# Shaping a Nanobody Against a Pseudomonas DUF7684 Protein

A helical surface that mixes acidic and basic side chains with aromatic and aliphatic ones poses a double problem: a binder must cover the nonpolar groups without stranding the charges. The target here, a DUF7684 family protein from an unclassified Pseudomonas, presented such a surface to a nanobody. All structures and binding effects described were predicted by computation, not measured.

Target sequence: MMEKCKNGRILLVTDVEYLEEGLGFGWVPYVVLITAYSKPSVEGVVLCKLVNMLLGRGAKSFICAGPFSEALHDEIDRVIYERCEYFHAEEELEVTTTYHDDEPVDDVVGYFVYGASIPDTKSGGLLAIIGEGGQEVRDCLNKYVTKDALK

Starting nanobody: QVQLVESGGGLVQAGGSLRLSCAASGLTFSDAIMGWFRQAPGKEREFVAAIDLVDFTFYADSVKGRFTISRDNSKNTQYLQMNSLKPEDTAVYYCAAQDLLRRSSDDYFDYWGQGTQVTVSS

This is the structural model for those sequences.
């Protein structure tokens, strides 16, 4: 379900199991937040499919949060590199990835909602993929949405 | 076991068109990235086109505007429409697939077809 942030940006919050049903065309380019609080959240098979889907849908920034976020970040970079190398997809070199394994959750979520920008718009879509152990991030995101969207 | 079978190759005069097909078994296209490569005699195999699982497409510079990749997931088949063919397009064309649910090797593409010959006469 799409929600509206207090800054006017459109946010979709989902988990890995229901991601395909949530992906759409309406709010590209995407800034993506992915939590990595459990080790299975970084396993290659599901992650590889996920990252390829997001890149094909126009994801431009990946923000990885949690204790395993460096490994998640590195895997996303590997997928981007492979697409650039094998498909000559040079535009994907502009996709940014960051990891945040030792920051307060509020700082990372604030960066996701306000700080991460897409070159052509401040109103680009926000996608948060909350895995197991990511409840603190999910709770923090609620501070940034209007209550009207939650009804 | 995965099998990729190309068809539609043949002899065509320069300026003509061909449509290649690649049917897959043992692989679900909605979980895969599909591609076409080609190899001319005495040359290394080179990338031609790819289509990802959300239908985003990639093309080598040498074929942009002339070739179109597509797929039909209900038939587990991908296609390469080749228009405005040139003698330089003469090669064996290979279908390739990366199954995103099964990583198996060092190559980006895990599965390859046997190839189909395309010959463009001047």
């Amino acid at each position: 379900m799409m929600e509206k942030c207090k800054n006017g940006r459109i946010l979709l919050v989902t988990d890995v199991e229901y991601l395909e049903e949530g992906l759409g065309f309406g709010w590209v380019p995407y800034v993506v937040l992915i939590t990595a609080y459990s080790k299975p959240s970084v396993e290659g098979v599901v992650l590889c499919k996920l990252v390829n889907m997001l890149l094909g849908r126009g994801a431009k920034s990946f923000i990885c949060a949690g204790p395993f976020s460096e490994a998640l970040h590195d895997e996303i970079d590997r997928v981007i590199y492979e697409r650039c190398e094998y498909f000559h997809a040079e535009e994907e070199l502009e996709v940014t990835t960051t990891y945040h394994d030792d920051e307060p959750v509020d700082d990372v979520v604030g960066y996701f909602v306000y700080g991460a920008s897409i070159p052509d718009t401040k109103s680009g879509g926000l996608l948060a993929i909350i895995g197991e152990g990511g409840q603190e991030v999910r709770d923090c995101l609620n501070k940034y949405v209007t209550k009207d969207a939650l009804k | 076991q995965v099998q990729l079978v190309e068809s539609g190759g043949g002899l065509v005069q320069a300026g003509g068109s061909l449509r290649l097909s690649c049917a897959a078994s043992g692989l679900t296209f909605s979980d895969a990235i599909m591609g076409w490569f080609r190899q001319a005699p005495g040359k290394e195999r080179e990338f031609v086109a790819a289509i990802d699982l959300v239908d985003f497409t990639f093309y080598a510079d040498s074929v942009k505007g002339r070739f179109t990749i597509s797929r039909d997931n209900s038939k587990n088949t991908q296609y390469l429409q080749m228009n405005s063919l040139k003698p330089e397009d003469t090669a064996v064309y290979y279908c390739a697939a990366q199954d995103l649910l099964r990583r198996s090797s060092d190559d980006y593409f895990d599965y390859w077809g046997q190839g189909t010959q395309v010959t463009v006469s001047s």

Numbering runs sequentially along each chain, without an antibody scheme. Substituted residues belong to the nanobody, and the partners they touch belong to the target. Each round modified the baseline, the best design up to that point.

## Round 1: Q98L

Gln98, in CDR3, had no steady target contact. With leucine there, the design was superior by the score and became the baseline. Leu98 made no steady contact either, so the interface did not explain the gain.

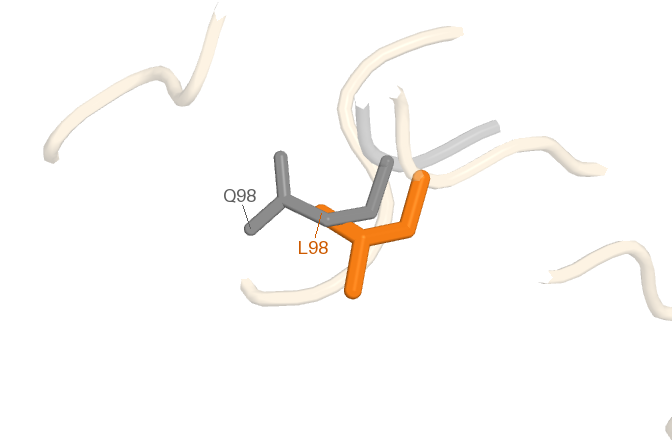
Q98L, with no target residue near enough to draw; close-ups show old side chains gray, new ones orange and target residues blue. Throughout, dashed lines are the polar contacts of just the one model drawn; a bond that most other predictions lack is treated as absent in the text.

## Round 2: L53I/F56K/Y108F

In CDR2, Leu53 lay against the target's Lys49, Asn52 and Met53, and Phe56 against Gly56. Tyr108, in CDR3, touched Glu82, Tyr86 and Phe87. The variant was far superior by the score, and all three substitutions were carried forward.

Ile53 gave up Asn52, Phe108 kept the tyrosine's partners, and the nanobody's framework Phe47 reached His88. Lys56 still touched Gly56 and added salt bridges to Glu91 and Glu92, despite nearby Arg83. This charge pairing plausibly helped, although no substitution was isolated.

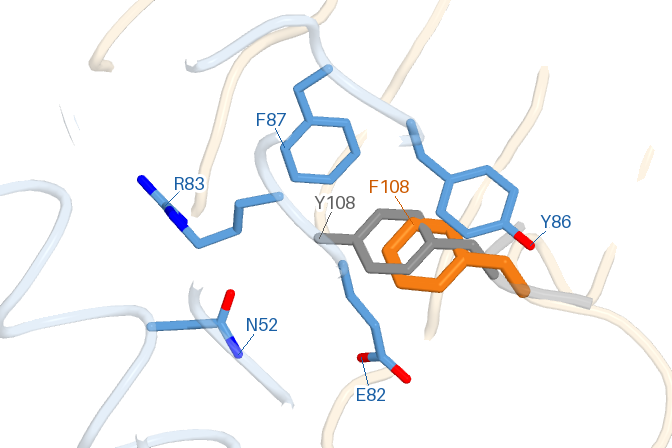
Y108F with target Asn52, Glu82, Arg83, Tyr86 and Phe87.

## Round 3: S30D/I53L/K56L

Ser30, in CDR1, grazed the target's Lys49, Ile53 touched Lys49 and Met53, and Lys56 bridged the two glutamates. By the score, the variant was far inferior. Asp30 still only grazed Lys49, while Leu53 kept just Met53 and Leu56 just Gly56. Losing the salt bridges was a likely cost, perhaps compounded by looser CDR2 packing.

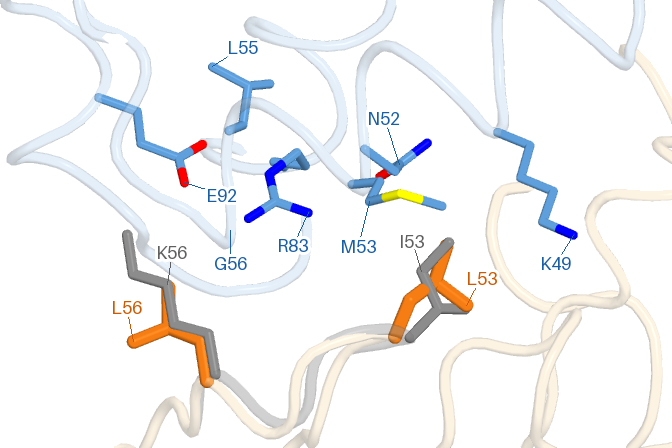
K56L and I53L amid target residues including Lys49, Met53, Gly56 and Glu92.

## Round 4: L100F/R103K/F109S

In CDR3, Leu100 touched the target's Lys49 and Asn52, Arg103 rested on Val45 near Arg78, and Phe109 met Phe87. This combination proved far inferior by the score. Phe100 retained only Asn52, Lys103 scarcely reached Val45, and Ser109 had no steady partner. The nanobody's Phe108 also left Phe87, and Ile53 traded Lys49 for Asn52, suggesting a cumulative loss of packing.

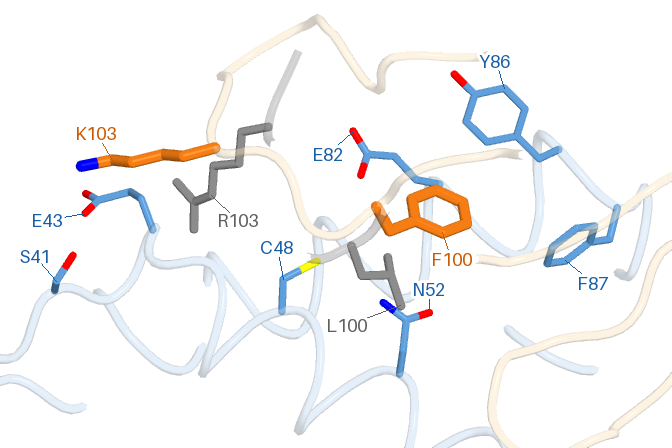
R103K and L100F with target residues including Cys48, Asn52, Glu82 and Phe87.

## Round 5: I33L/D52L/R103V

Ile33, in CDR1, touched the target's Phe87, Asp52 in CDR2 formed a salt bridge with Arg83, and Arg103 lay on Val45. The result was far inferior by the score, and no reliable binding mode emerged. Leucine cannot pair with arginine as aspartate does, which offered one possible explanation.

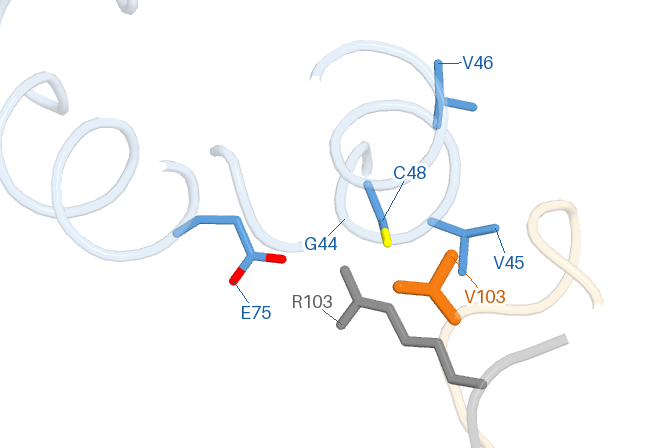
R103V laid onto the baseline pose, near target Val45, Cys48 and Glu75.

## Round 6: D55G/K56I/F108Y

Asp55, in CDR2, lacked a steady partner, Lys56 paired with the target's Glu91 and Glu92, and Phe108 touched Glu82, Tyr86 and Phe87. The score placed this variant as far inferior. Gly55 made no steady contact and Tyr108 kept the same partners, but Ile56 retained only Gly56. The missing salt bridges were again suspect, though glycine may also have loosened the loop.

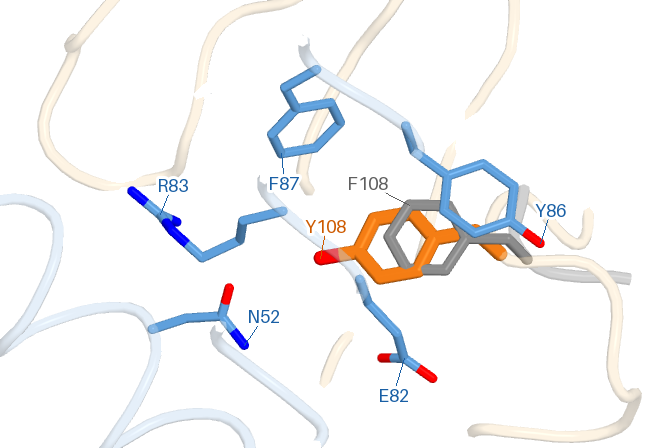
F108Y with target Asn52, Glu82, Arg83, Tyr86 and Phe87.

## Round 7: I33V/D52N/L101R

Ile33 met the target's Phe87, Asp52 paired with Arg83, and Leu101 in CDR3 lay against Lys49. Far inferior by the score, the variant could not be placed confidently on the target. Asparagine preserved aspartate's shape without its charge, and arginine may have repelled Lys49; either could have contributed.

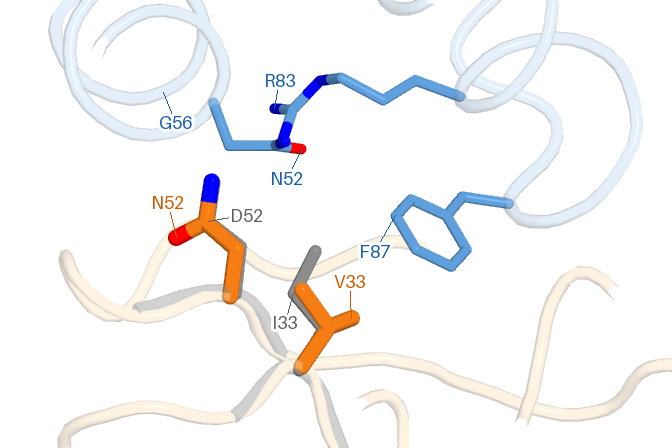
D52N and I33V laid onto the baseline pose, near target Asn52, Gly56, Arg83 and Phe87.

## Round 8: S104D

Ser104, in CDR3, had no lasting target contact. Aspartate left the design about level by the score, and the baseline stood. The new carboxylate found no steady partner, which probably explained the indifference.

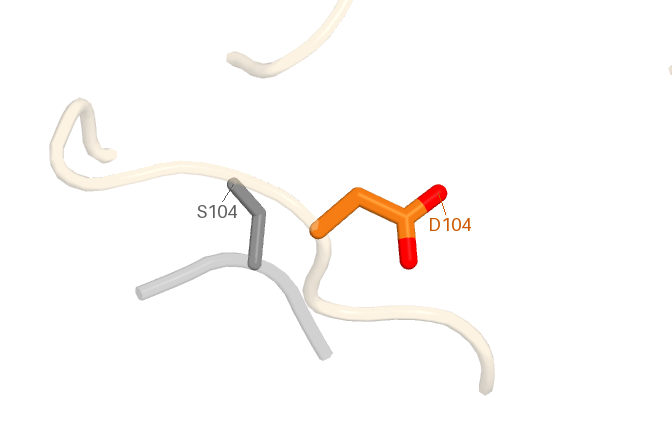
S104D, with no target residue close enough to draw.

## Round 9: V54L

Val54, in CDR2, sat against the target's Met53, Gly56 and Arg57. Leucine made the design far inferior by the score. Of those partners, Leu54 kept only Arg57. Because glycine has no side chain, a compact residue can approach the helix closely there, and the longer leucine apparently did not fit.

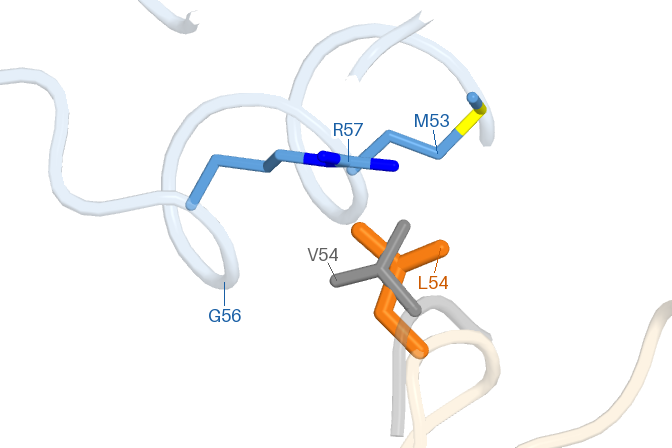
V54L with target Met53, Gly56 and Arg57.

## Round 10: S30D

Ser30, at the fringe of the target's Lys49, was now replaced alone. The outcome was essentially unchanged by the score, and serine stayed. Asp30 only brushed the lysine and formed no salt bridge. Round 3's loss therefore probably arose in CDR2.

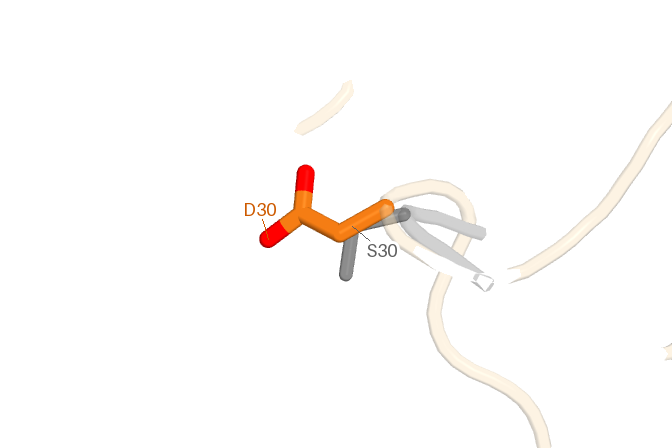
S30D, with no target residue within drawing range.

## Round 11: F58Y

Phe58, in CDR2, rested on the target's Phe87 and Ala89. Tyrosine was comparable by the score and was not adopted. It kept both contacts and added hydrogen bonds to Arg83 and Glu92, while the nanobody's Lys56 lost its bridge to Glu91 and its proximity to Arg83. These changes may have cancelled.

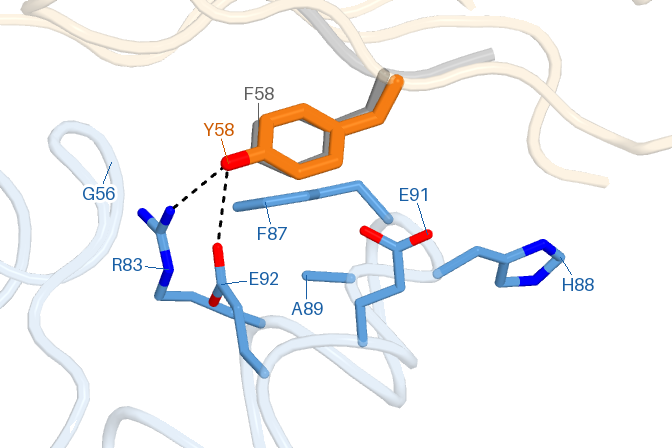
F58Y with target residues including Arg83, Phe87, Ala89 and Glu92.

## Round 12: D52Y/I53Y/L101E

Asp52 bridged to the target's Arg83, Ile53 touched Lys49 and Met53, and Leu101 also met Lys49. This design was far inferior by the score and yielded no dependable pose. Two bulky rings may have crowded CDR2. As in rounds 5 and 7, Asp52's charge was gone, but alongside other changes.

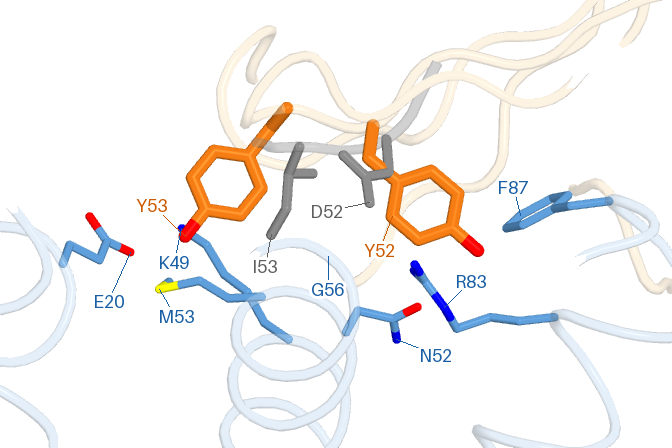
D52Y and I53Y laid onto the baseline pose, near target residues including Lys49, Met53 and Arg83.

## Round 13: F58I/F108W/F109I

All three phenylalanines touched the target's Phe87; Phe58 also met Ala89, and Phe108 met Glu82 and Tyr86. By the score the variant was roughly equivalent, leaving the baseline in place. Ile58 touched His88 and Ala89, Trp108 only Tyr86, and Ile109 nothing steadily. The nanobody's Leu98 now reached Phe87, perhaps compensating.

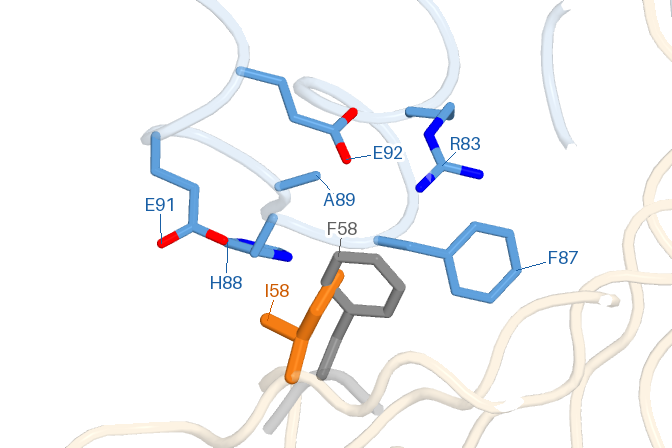
F58I with target residues including Phe87, His88 and Ala89.

## Round 14: V54Q/K56H/F58V

Val54 touched the target's Met53, Gly56 and Arg57, Lys56 paired with Glu91 and Glu92, and Phe58 covered Phe87 and Ala89. The substitutions were together far inferior by the score, with no trustworthy pose. Glutamine's length and histidine's shorter, mostly neutral side chain were both plausible liabilities.

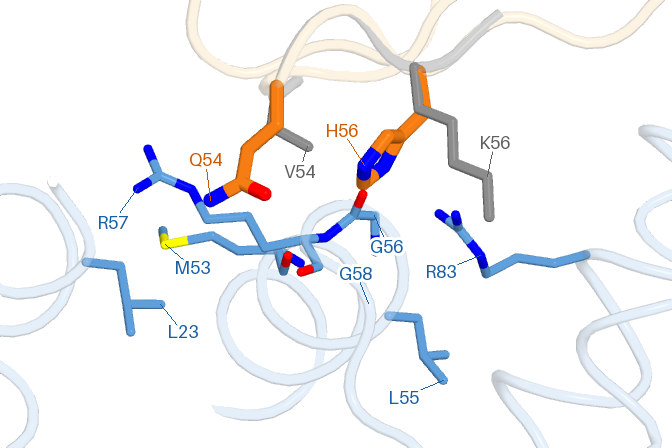
K56H and V54Q laid onto the baseline pose, near target residues including Met53, Gly56 and Arg57.

## Round 15: R103M

Arg103 lay on the target's Val45, close to the like-charged Arg78. Methionine was on a par by the score and was not retained. It preserved the Val45 contact, suggesting that a long side chain served here with or without charge.

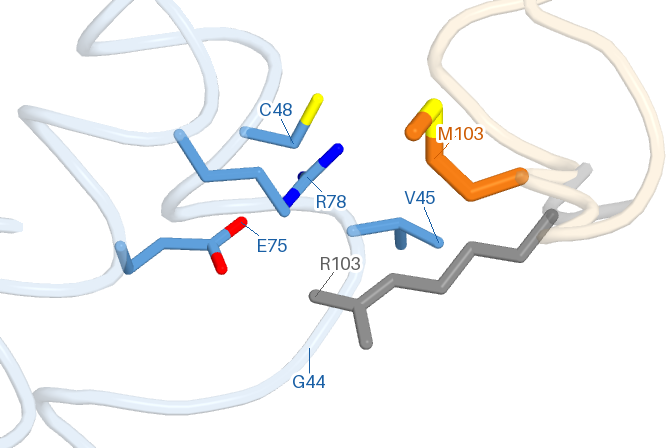
R103M with target residues including Val45, Glu75 and Arg78.

## What the target wanted

The best design came from round 2 and carried L53I/F56K/Q98L/Y108F. It was far superior to the start by the score, and its predicted interface was moderately confident.

Final nanobody: QVQLVESGGGLVQAGGSLRLSCAASGLTFSDAIMGWFRQAPGKEREFVAAIDIVDKTFYADSVKGRFTISRDNSKNTQYLQMNSLKPEDTAVYYCAALDLLRRSSDDFFDYWGQGTQVTVSS

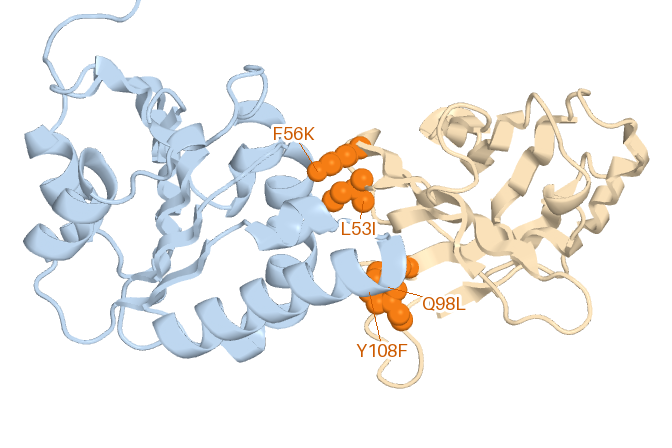
The final complex, target pale blue and nanobody pale orange, with changed side chains as orange spheres.

The predictions favored a closely fitted CDR2 with complementary charges. The clearest preference was for compact Val54 against the target's Met53, Gly56 and Arg57. Asp52 facing Arg83 and Lys56 facing Glu91 and Glu92 also appeared important, although neither was changed alone. The nanobody's Asp31 supplied another, untested salt bridge to Lys49.

Around these, the predictions favored aliphatic residues at nanobody positions 53, 100 and 101 along the target's Lys49, and hydrophobic cover for Phe87 from positions 33, 47, 50, 58, 108 and 109. The last three tolerated other hydrophobic residues, position 103 accepted methionine, and aspartate at 30 or 104 added nothing. The changes to avoid, on these predictions, were lengthening residue 54, removing the charge at 52 or 56, and giving up several CDR3 contacts without replacement.